Biochemist: This site on a mycobacterial deazaflavin-dependent oxidoreductase mixes exposed aromatic and aliphatic side chains with backbone groups that need hydrogen-bond partners. How can a nanobody cover the greasy parts while satisfying the polar ones?

The target sequence: MAGSKYWYTALLRHTGRRSGKSYATPLMAMRVRDGFLIALPYGTNVDWLRNVQVAGRASLQLRGQTYEVADPVIVDPATALPQLSATMRNAIRWLGVKNYLKLRRASTAITSAPGFPFDSA

The starting nanobody: EVQLVESGGGLVQTGGSLRLSCTASGSLSRLNVMGWYRQVPGTQYELVAGIKSSGSTYYEDSVKGRFTISRDNAKNTLYLQMNSLKPEDTGMYYCAGIDKETDSWSWGQGTQVTVSS

Folding the sequences together gives this model.
Amino acid sequence: MAGSKYWYTALLRHTGRRSGKSYATPLMAMRVRDGFLIALPYGTNVDWLRNVQVAGRASLQLRGQTYEVADPVIVDPATALPQLSATMRNAIRWLGVKNYLKLRRASTAITSAPGFPFDSA
Amino acid sequence: EVQLVESGGGLVQTGGSLRLSCTASGSLSRLNVMGWYRQVPGTQYELVAGIKSSGSTYYEDSVKGRFTISRDNAKNTLYLQMNSLKPEDTGMYYCAGIDKETDSWSWGQGTQVTVSS
């Protein structure tokens, strides 16, 4: 199934690569089959993105749901567009953005084995 | 940093018109790729209309020809003129934009549009 035709308000929580402090960055996320896409209209040299790339992981908080995300990769439109619904592709073609952050949805087991914490709870 | 405040919503009959306004507390020029979003059930949003600093516009198919987005930088305000309103246009409308320096988003509190039969 293609990705959602909707935009999702989100807070991307990330750790400062130099400071070690936690930060939250408000973003609009596009939900796709195995994760999320985030447009980068002003390129790839922004602090929150560098923090995520160094850590290799982050959390993406939507209202009522938090996702652990991992394996950040910068993708181009040729890779991003096929993952989107027809409606979203039209908006994104209009935007003309060259770079997107792909974040893979990870199991909660990135910090613990799948099923183990749930078995004891 | 930049706070957005929407206004102009209300109750209107089918076929009527409304003009939504979105005023920035800081400089609107810091935000680019602005748009009006309509909330659907849950935490999801449809992009209804968008406008770039270049003046290039986007409209979702169901509103094309009925809605007009415009931007007045001197008044620090984004507009959505909504004509020929239909009950399916009912919803909470938000303006939003992307910060040119951070790729982060700003959005407002929303304004309710209700279109009666």
């Amino acid at each position: 199934m293609a990705g959602s035709k909707y935009w999702y308000t989100a807070l991307l929580r990330h750790t400062g690569r130099r400071s070690g402090k936690s930060y939250a960055t408000p973003l609009m996320a596009m939900r796709v089959r195995d994760g999320f896409l985030i447009a980068l209209p002003y390129g790839t040299n922004v602090d929150w993105l560098r923090n995520v790339q160094v850590a290799g992981r982050a959390s993406l908080q939507l209202r009522g749901q938090t996702y652990e995300v991992a394996d950040p990769v910068i993708v181009d439109p040729a890779t991003a567009l096929p993952q989107l619904s027809a409606t979203m592709r039209n908006a994104i073609r209009w935007l003309g953005v060259k770079n997107y952050l792909k974040l893979r949805r990870a199991s909660t087991a990135i910090t613990s084995a799948p099923g183990f914490p749930f078995d004891s709870a | 940093e930049v706070q957005l405040v929407e206004s102009g919503g209300g109750l209107v009959q089918t076929g009527g018109s409304l003009r939504l306004s979105c005023t920035a507390s800081g400089s609107l020029s810091r935000l680019n790729v602005m748009g009006w979003y309509r909330q659907v059930p849950g935490t999801q949003y449809e992009l209804v209309a968008g406008i770039k600093s270049s003046g290039s516009t986007y409209y979702e198919d169901s509103v094309k020809g009925r809605f007009t987005i415009s931007r007045d930088n001197a008044k620090n305000t984004l507009y959505l003129q909504m004509n020929s309103l239909k009950p399916e246009d009912t919803g909470m409308y938000y303006c939003a934009g992307i910060d040119k320096e951070t790729d982060s988003w700003s959005w407002g509190q929303g304004t309710q549009v209700t279109v009666s039969s």

Structural biologist: Every structure and effect on binding here comes from a computer model, with nothing measured. Numbering runs sequentially along each chain, without an antibody scheme. The nanobody's framework lies against target W7, CDR2 meets the helix carrying W94, and CDR3 spans P26 to M28 and the loop around Y42. Each trial is compared with the parent sequence, meaning the best design so far.

Biochemist: What is the expected affinity change for the nanobody's Y58D variant?

Structural biologist: A large decrease. In CDR2, Y58 rests against target N90, A91 and W94, whereas the aspartate variant has no reliably predicted complex. Replacing a broad ring with a short carboxylate probably uncovers that helix surface and puts charge beside nonpolar groups.

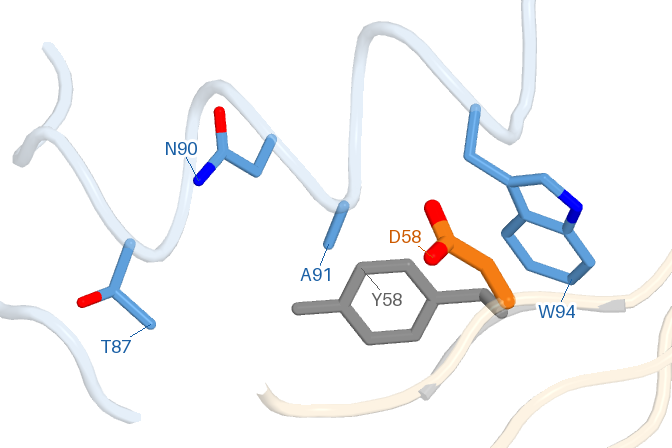
Y58D, overlaid on the parent's pose near target N90, A91 and W94, with the old side chain gray, the new one orange and target residues blue. Only one of the repeated predictions is pictured each time, with dashes for its possible hydrogen bonds; the description keeps to bonds found in a majority of the models.

Biochemist: If we make G50R/Y58M/D103N, do we lose predicted affinity?

Structural biologist: Yes, it falls sharply, and the model cannot place the nanobody with confidence. In the parent, G50 grazes target W94, while D103 in CDR3 contacts target L40, P41 and Y42 and hydrogen-bonds to the Y42 backbone. Losing the ring at 58 is a suspect, but these substitutions cannot be separated.

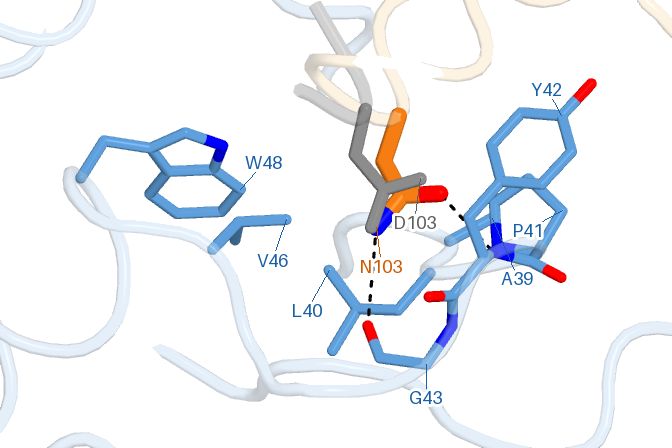
D103N beside target L40, P41, Y42 and G43.

Biochemist: Does G50L/Y58S/T102I hold onto the target as well as before in the model?

Structural biologist: No, it is predicted to hold far less well, with no dependable arrangement. Serine leaves little to cover the helix, and leucine adds bulk near target W94. The parent's T102 bonds to target W48 through its backbone, which isoleucine could in principle still do.

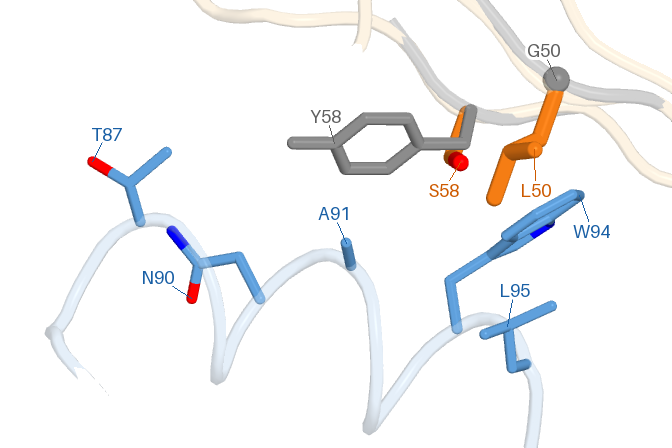
Y58S and G50L, overlaid on the parent's pose near target A91, W94 and L95.

Biochemist: Is S104Y worth pursuing for predicted binding?

Structural biologist: No, it is expected to bind worse. This CDR3 serine only brushes target T25, P26 and L27. Tyrosine settles against T25, and binder W107 gains contact with target M28, but hydrogen bonds vanish from binder N32 to target Y42, T102 to W48, and W105 to P26. The ring may shift the loop enough to cost more than it adds.

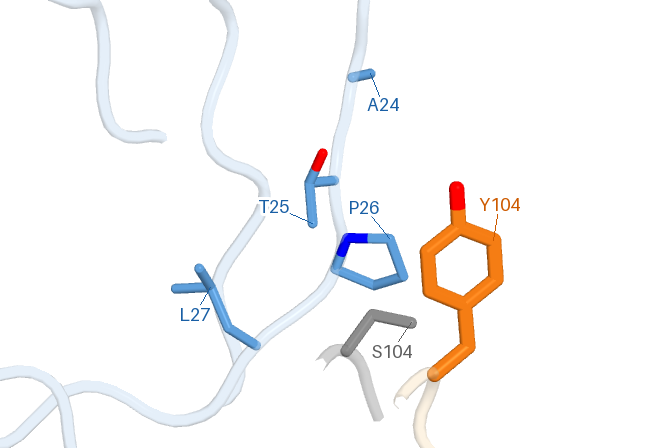
S104Y beside target A24, T25, P26 and L27.

Biochemist: After G50S/K52E/D103E, is the binder predicted to attach better?

Structural biologist: No, far less well, and its placement becomes uncertain. The parent's K52, in CDR2, lies along target W94 and L95 and hydrogen-bonds to their backbone. Glutamate cannot donate to backbone carbonyls as lysine does, a plausible cause, although the changes at 50 and 103 may contribute.

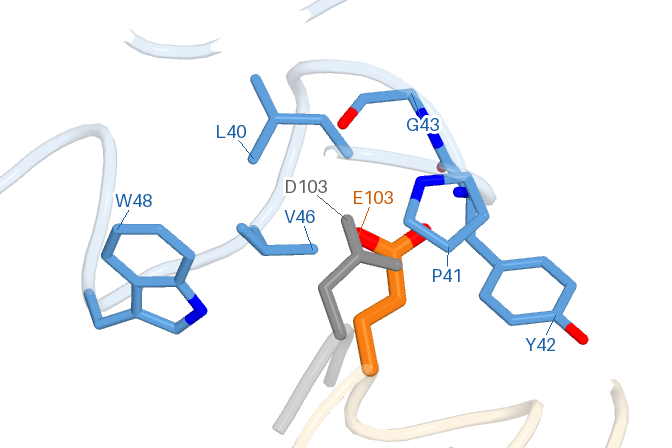
D103E, overlaid on the parent's pose near target L40, P41, Y42 and V46.

Biochemist: What affinity change is expected for Y58F/T102Q/D103I?

Structural biologist: A decrease, though a complex still forms in the model. F58 keeps tyrosine's contacts with target N90, A91 and W94, suggesting that the ring can position itself without the hydroxyl. Q102 loses the bond to target W48, and I103 touches target Y42 and V46 but gives up the backbone hydrogen bond. Small gains at binder Q44 and W107 apparently do not compensate.

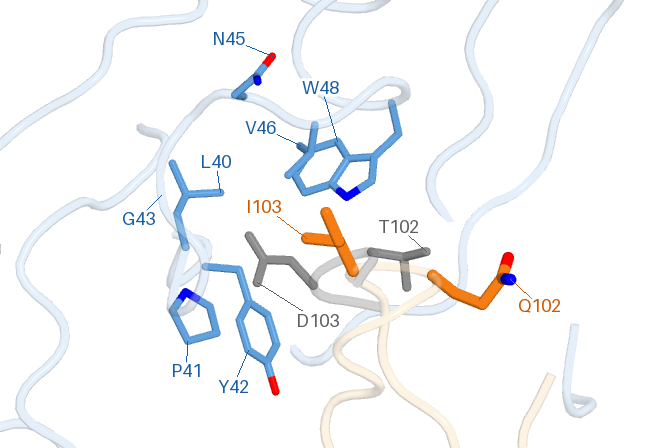
D103I and T102Q near target Y42, V46 and W48.

Biochemist: With Y58L alone, do we lose affinity in the prediction?

Structural biologist: Yes, a great deal, and no convincing complex remains. Leucine is hydrophobic, so greasiness alone seems insufficient. I infer that target N90, A91 and W94 suit the reach and flat face of an aromatic ring.

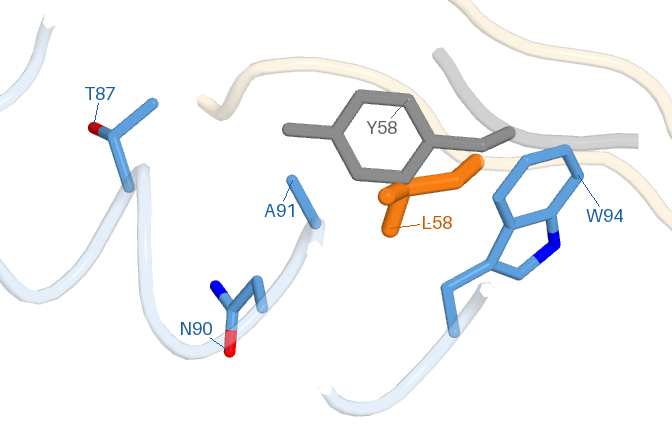
Y58L beside target T87, N90, A91 and W94.

Biochemist: Is I51T/Y58D/S104T expected to hold on as well as the parent?

Structural biologist: No, far less well, with no trustworthy placement. Binder I51 hardly reaches target W94, and S104 only skims the strand around target P26. Y58D alone already had this effect, so we learn little about either threonine.

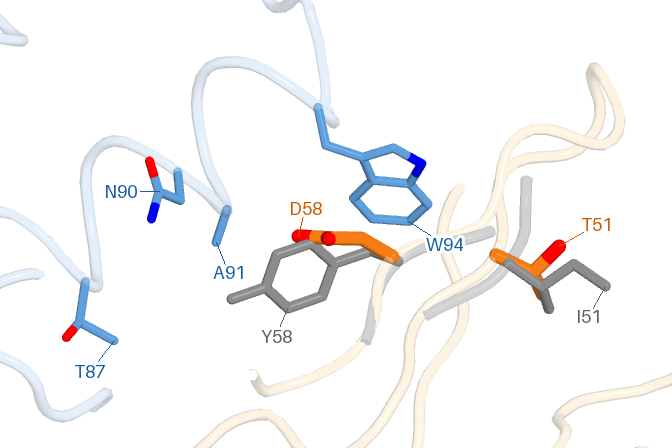
Y58D and I51T, overlaid on the parent's pose near target N90, A91 and W94.

Biochemist: Do the predictions make D103G worth pursuing?

Structural biologist: Yes, it is predicted to bind better and becomes the parent sequence. The contacts do not explain this: glycine gives up aspartate's packing and hydrogen bond at the Y42 loop, only grazing target L27 and W48, and binder N32 stops packing against target Y42. Perhaps partly burying a carboxylate there cost more than its contacts repaid.

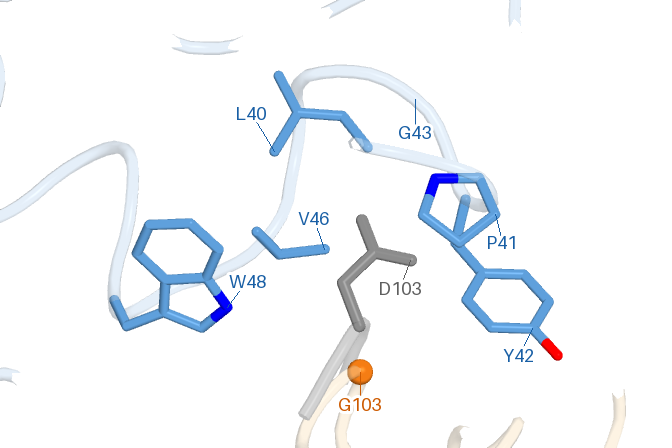
D103G beside target L40, P41, Y42 and W48.

Biochemist: After I51V/S56L/Y58D, does the modelled binder attach better than this new parent?

Structural biologist: No, much less well, and the model finds no settled way to dock it. Leucine cannot reproduce the side-chain hydrogen bond from binder S56 to target W94. Still, Y58D is present again and could account for the whole loss.

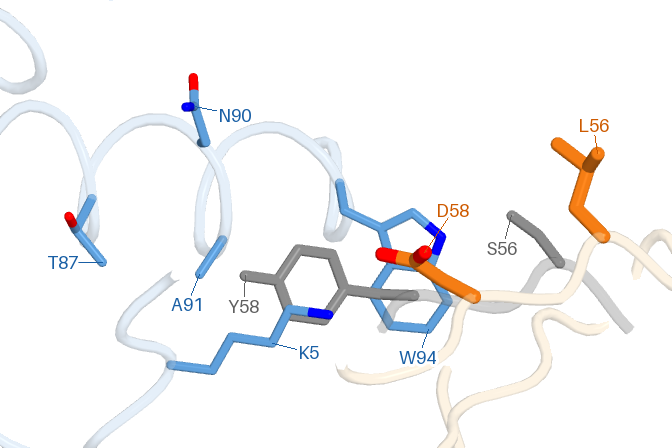
Y58D and S56L near target N90, A91 and W94.

Biochemist: What is the expected affinity change for G50W/S56V/W105H?

Structural biologist: A large decrease, with no credible binding geometry even though Y58 remains. In the parent, W105 pairs its backbone with target P26 and covers L27 and M28, and histidine offers less nonpolar surface. Tryptophan at 50 may crowd target W94, while valine removes the hydroxyl at 56. Any of these could matter.

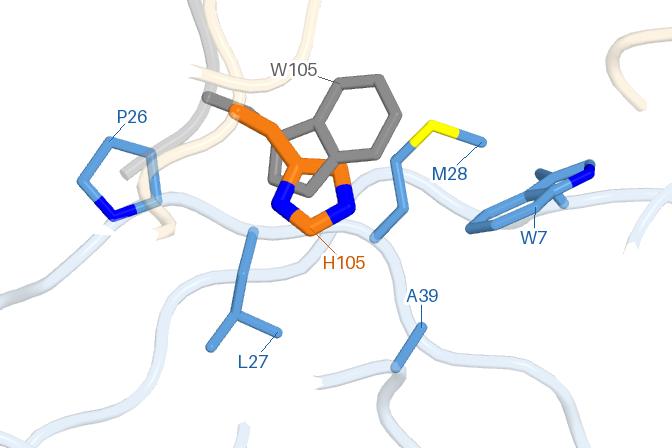
W105H beside target P26, L27 and M28.

Biochemist: If we make I51V/Y58Q/K100G, does predicted affinity drop?

Structural biologist: Yes, steeply, and the complex is again poorly defined. Glycine removes the lysine chain that lay against target Y42, and glutamine replaces the ring on the W94 helix. That fits an aromatic preference at 58 without isolating it.

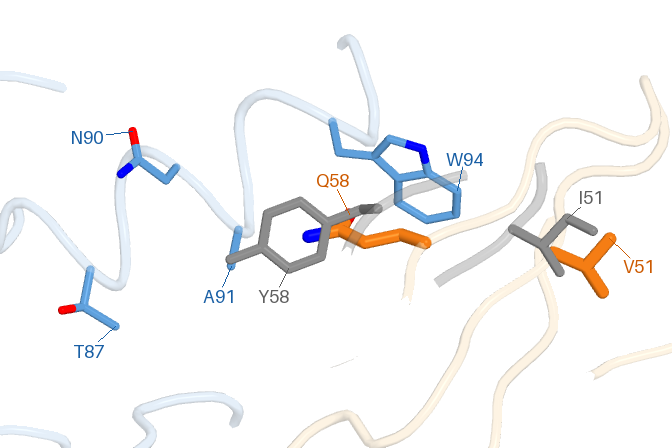
Y58Q and I51V near target N90, A91 and W94.

Biochemist: Does L28F/E101S/G103N keep the parent's predicted hold on the target?

Structural biologist: No, it is expected to hold less well. N103 contacts target L40 and Y42 and bonds to the backbone of Y42 and G43, and binder V33 gains a bond to Y42. Binder position 28 stays clear of the target, and S101 just brushes target V46. However, framework residues Y37, V40 and T43 lose contact with target W7, Y6 and R63, respectively. Those distant losses may outweigh the local gains.

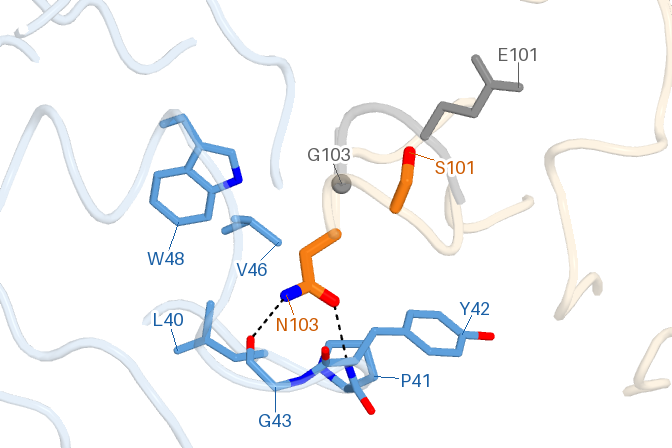
G103N and E101S near target L40, Y42, G43 and V46.

Biochemist: Is R30I/S56N/G103Q worth pursuing on predicted binding?

Structural biologist: Yes, it is expected to bind better and is carried forward. Where glycine offered almost nothing, Q103 lies against target L40, Y42 and V46 and bonds to the backbone of Y42 and G43. Its longer, neutral side chain plausibly suits this partly greasy loop. Binder N56 preserves the bond to target W94, N32 regains packing against target Y42, and position 30 makes no lasting contact before or after. The credit belongs to the set.

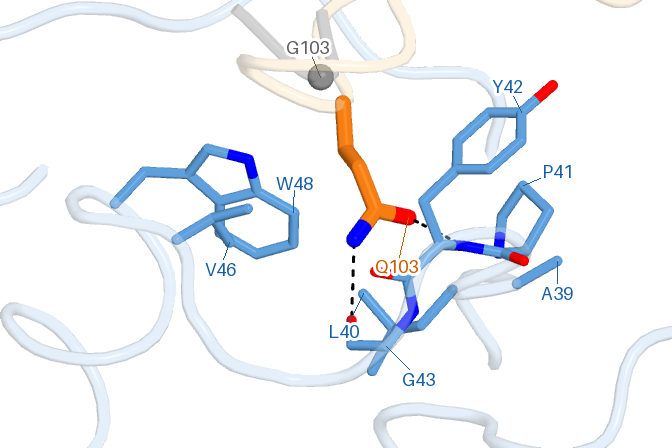
G103Q beside target L40, Y42, G43 and V46.

Biochemist: After N32D/D99N/S104R, is attachment predicted to improve?

Structural biologist: Yes, and this becomes the parent sequence. Binder S104 rested against target P26, whereas arginine covers T25 as well and hydrogen-bonds to the backbone of A24. Unlike tyrosine's rigid ring, its flexible chain may fit without disturbing the loop. In CDR1, D32 keeps asparagine's bond and packing with target Y42, and position 99 still only skims that residue. Arginine is the visible gain, though it is not tested alone.

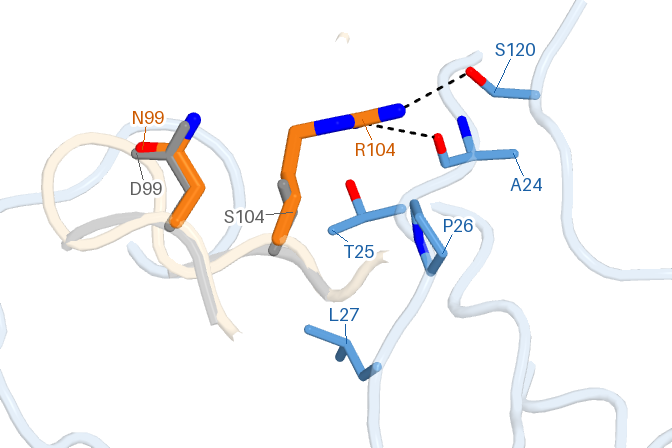
S104R and D99N, with target A24, T25, P26 and L27.

Biochemist: What affinity change is expected for I51V by itself?

Structural biologist: None to speak of, so the parent stays. Both side chains have only marginal contact with target W94, and trimming a methyl group apparently matters little.

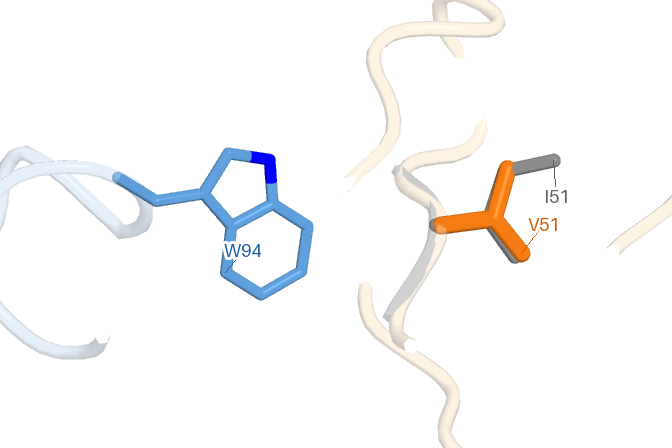
I51V near target W94.

Biochemist: Which design comes out best overall?

Structural biologist: The one carrying R30I/N32D/S56N/D99N/D103Q/S104R relative to the start. It has a confidently modelled interface and is predicted to bind far better than the starting nanobody.

Its sequence: EVQLVESGGGLVQTGGSLRLSCTASGSLSILDVMGWYRQVPGTQYELVAGIKSSGNTYYEDSVKGRFTISRDNAKNTLYLQMNSLKPEDTGMYYCAGINKETQRWSWGQGTQVTVSS

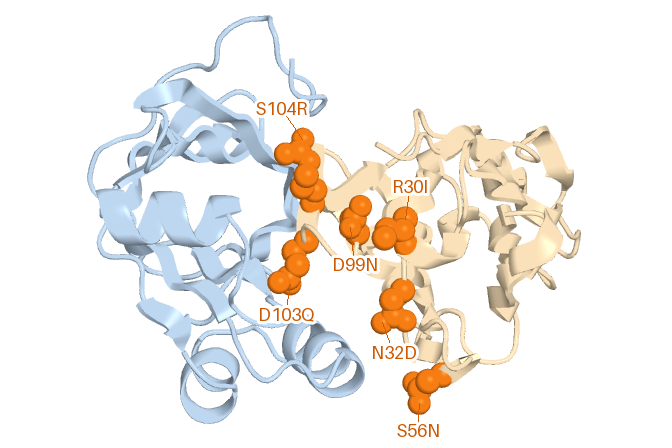
The whole final complex, with the target pale blue, the binder pale orange and side chains that differ from the start as orange spheres.

Biochemist: So what does this target want from a binder?

Structural biologist: Against the target's W94 helix, the predictions favor an aromatic ring at binder position 58, with lysine at 52 and a small hydrogen-bonding residue at 56. At the Y42 loop, they favor a neutral residue at 103: glycine beats aspartate, and glutamine belongs to a better combination still. Along target A24 to M28, the best design uses arginine at 104 and tryptophan at 105. It also keeps binder T102 bonded to target W48, and framework Y37, Y45 and L47 against target W7, although those framework positions are never varied.

The predictions argue most clearly against a nonaromatic residue at 58 and tyrosine at 104. Enlarging G50, reversing the charge at 52 and shrinking W105 also look risky, but appear only in combinations. A new local contact is worth judging by whether the rest of the modelled interface survives it.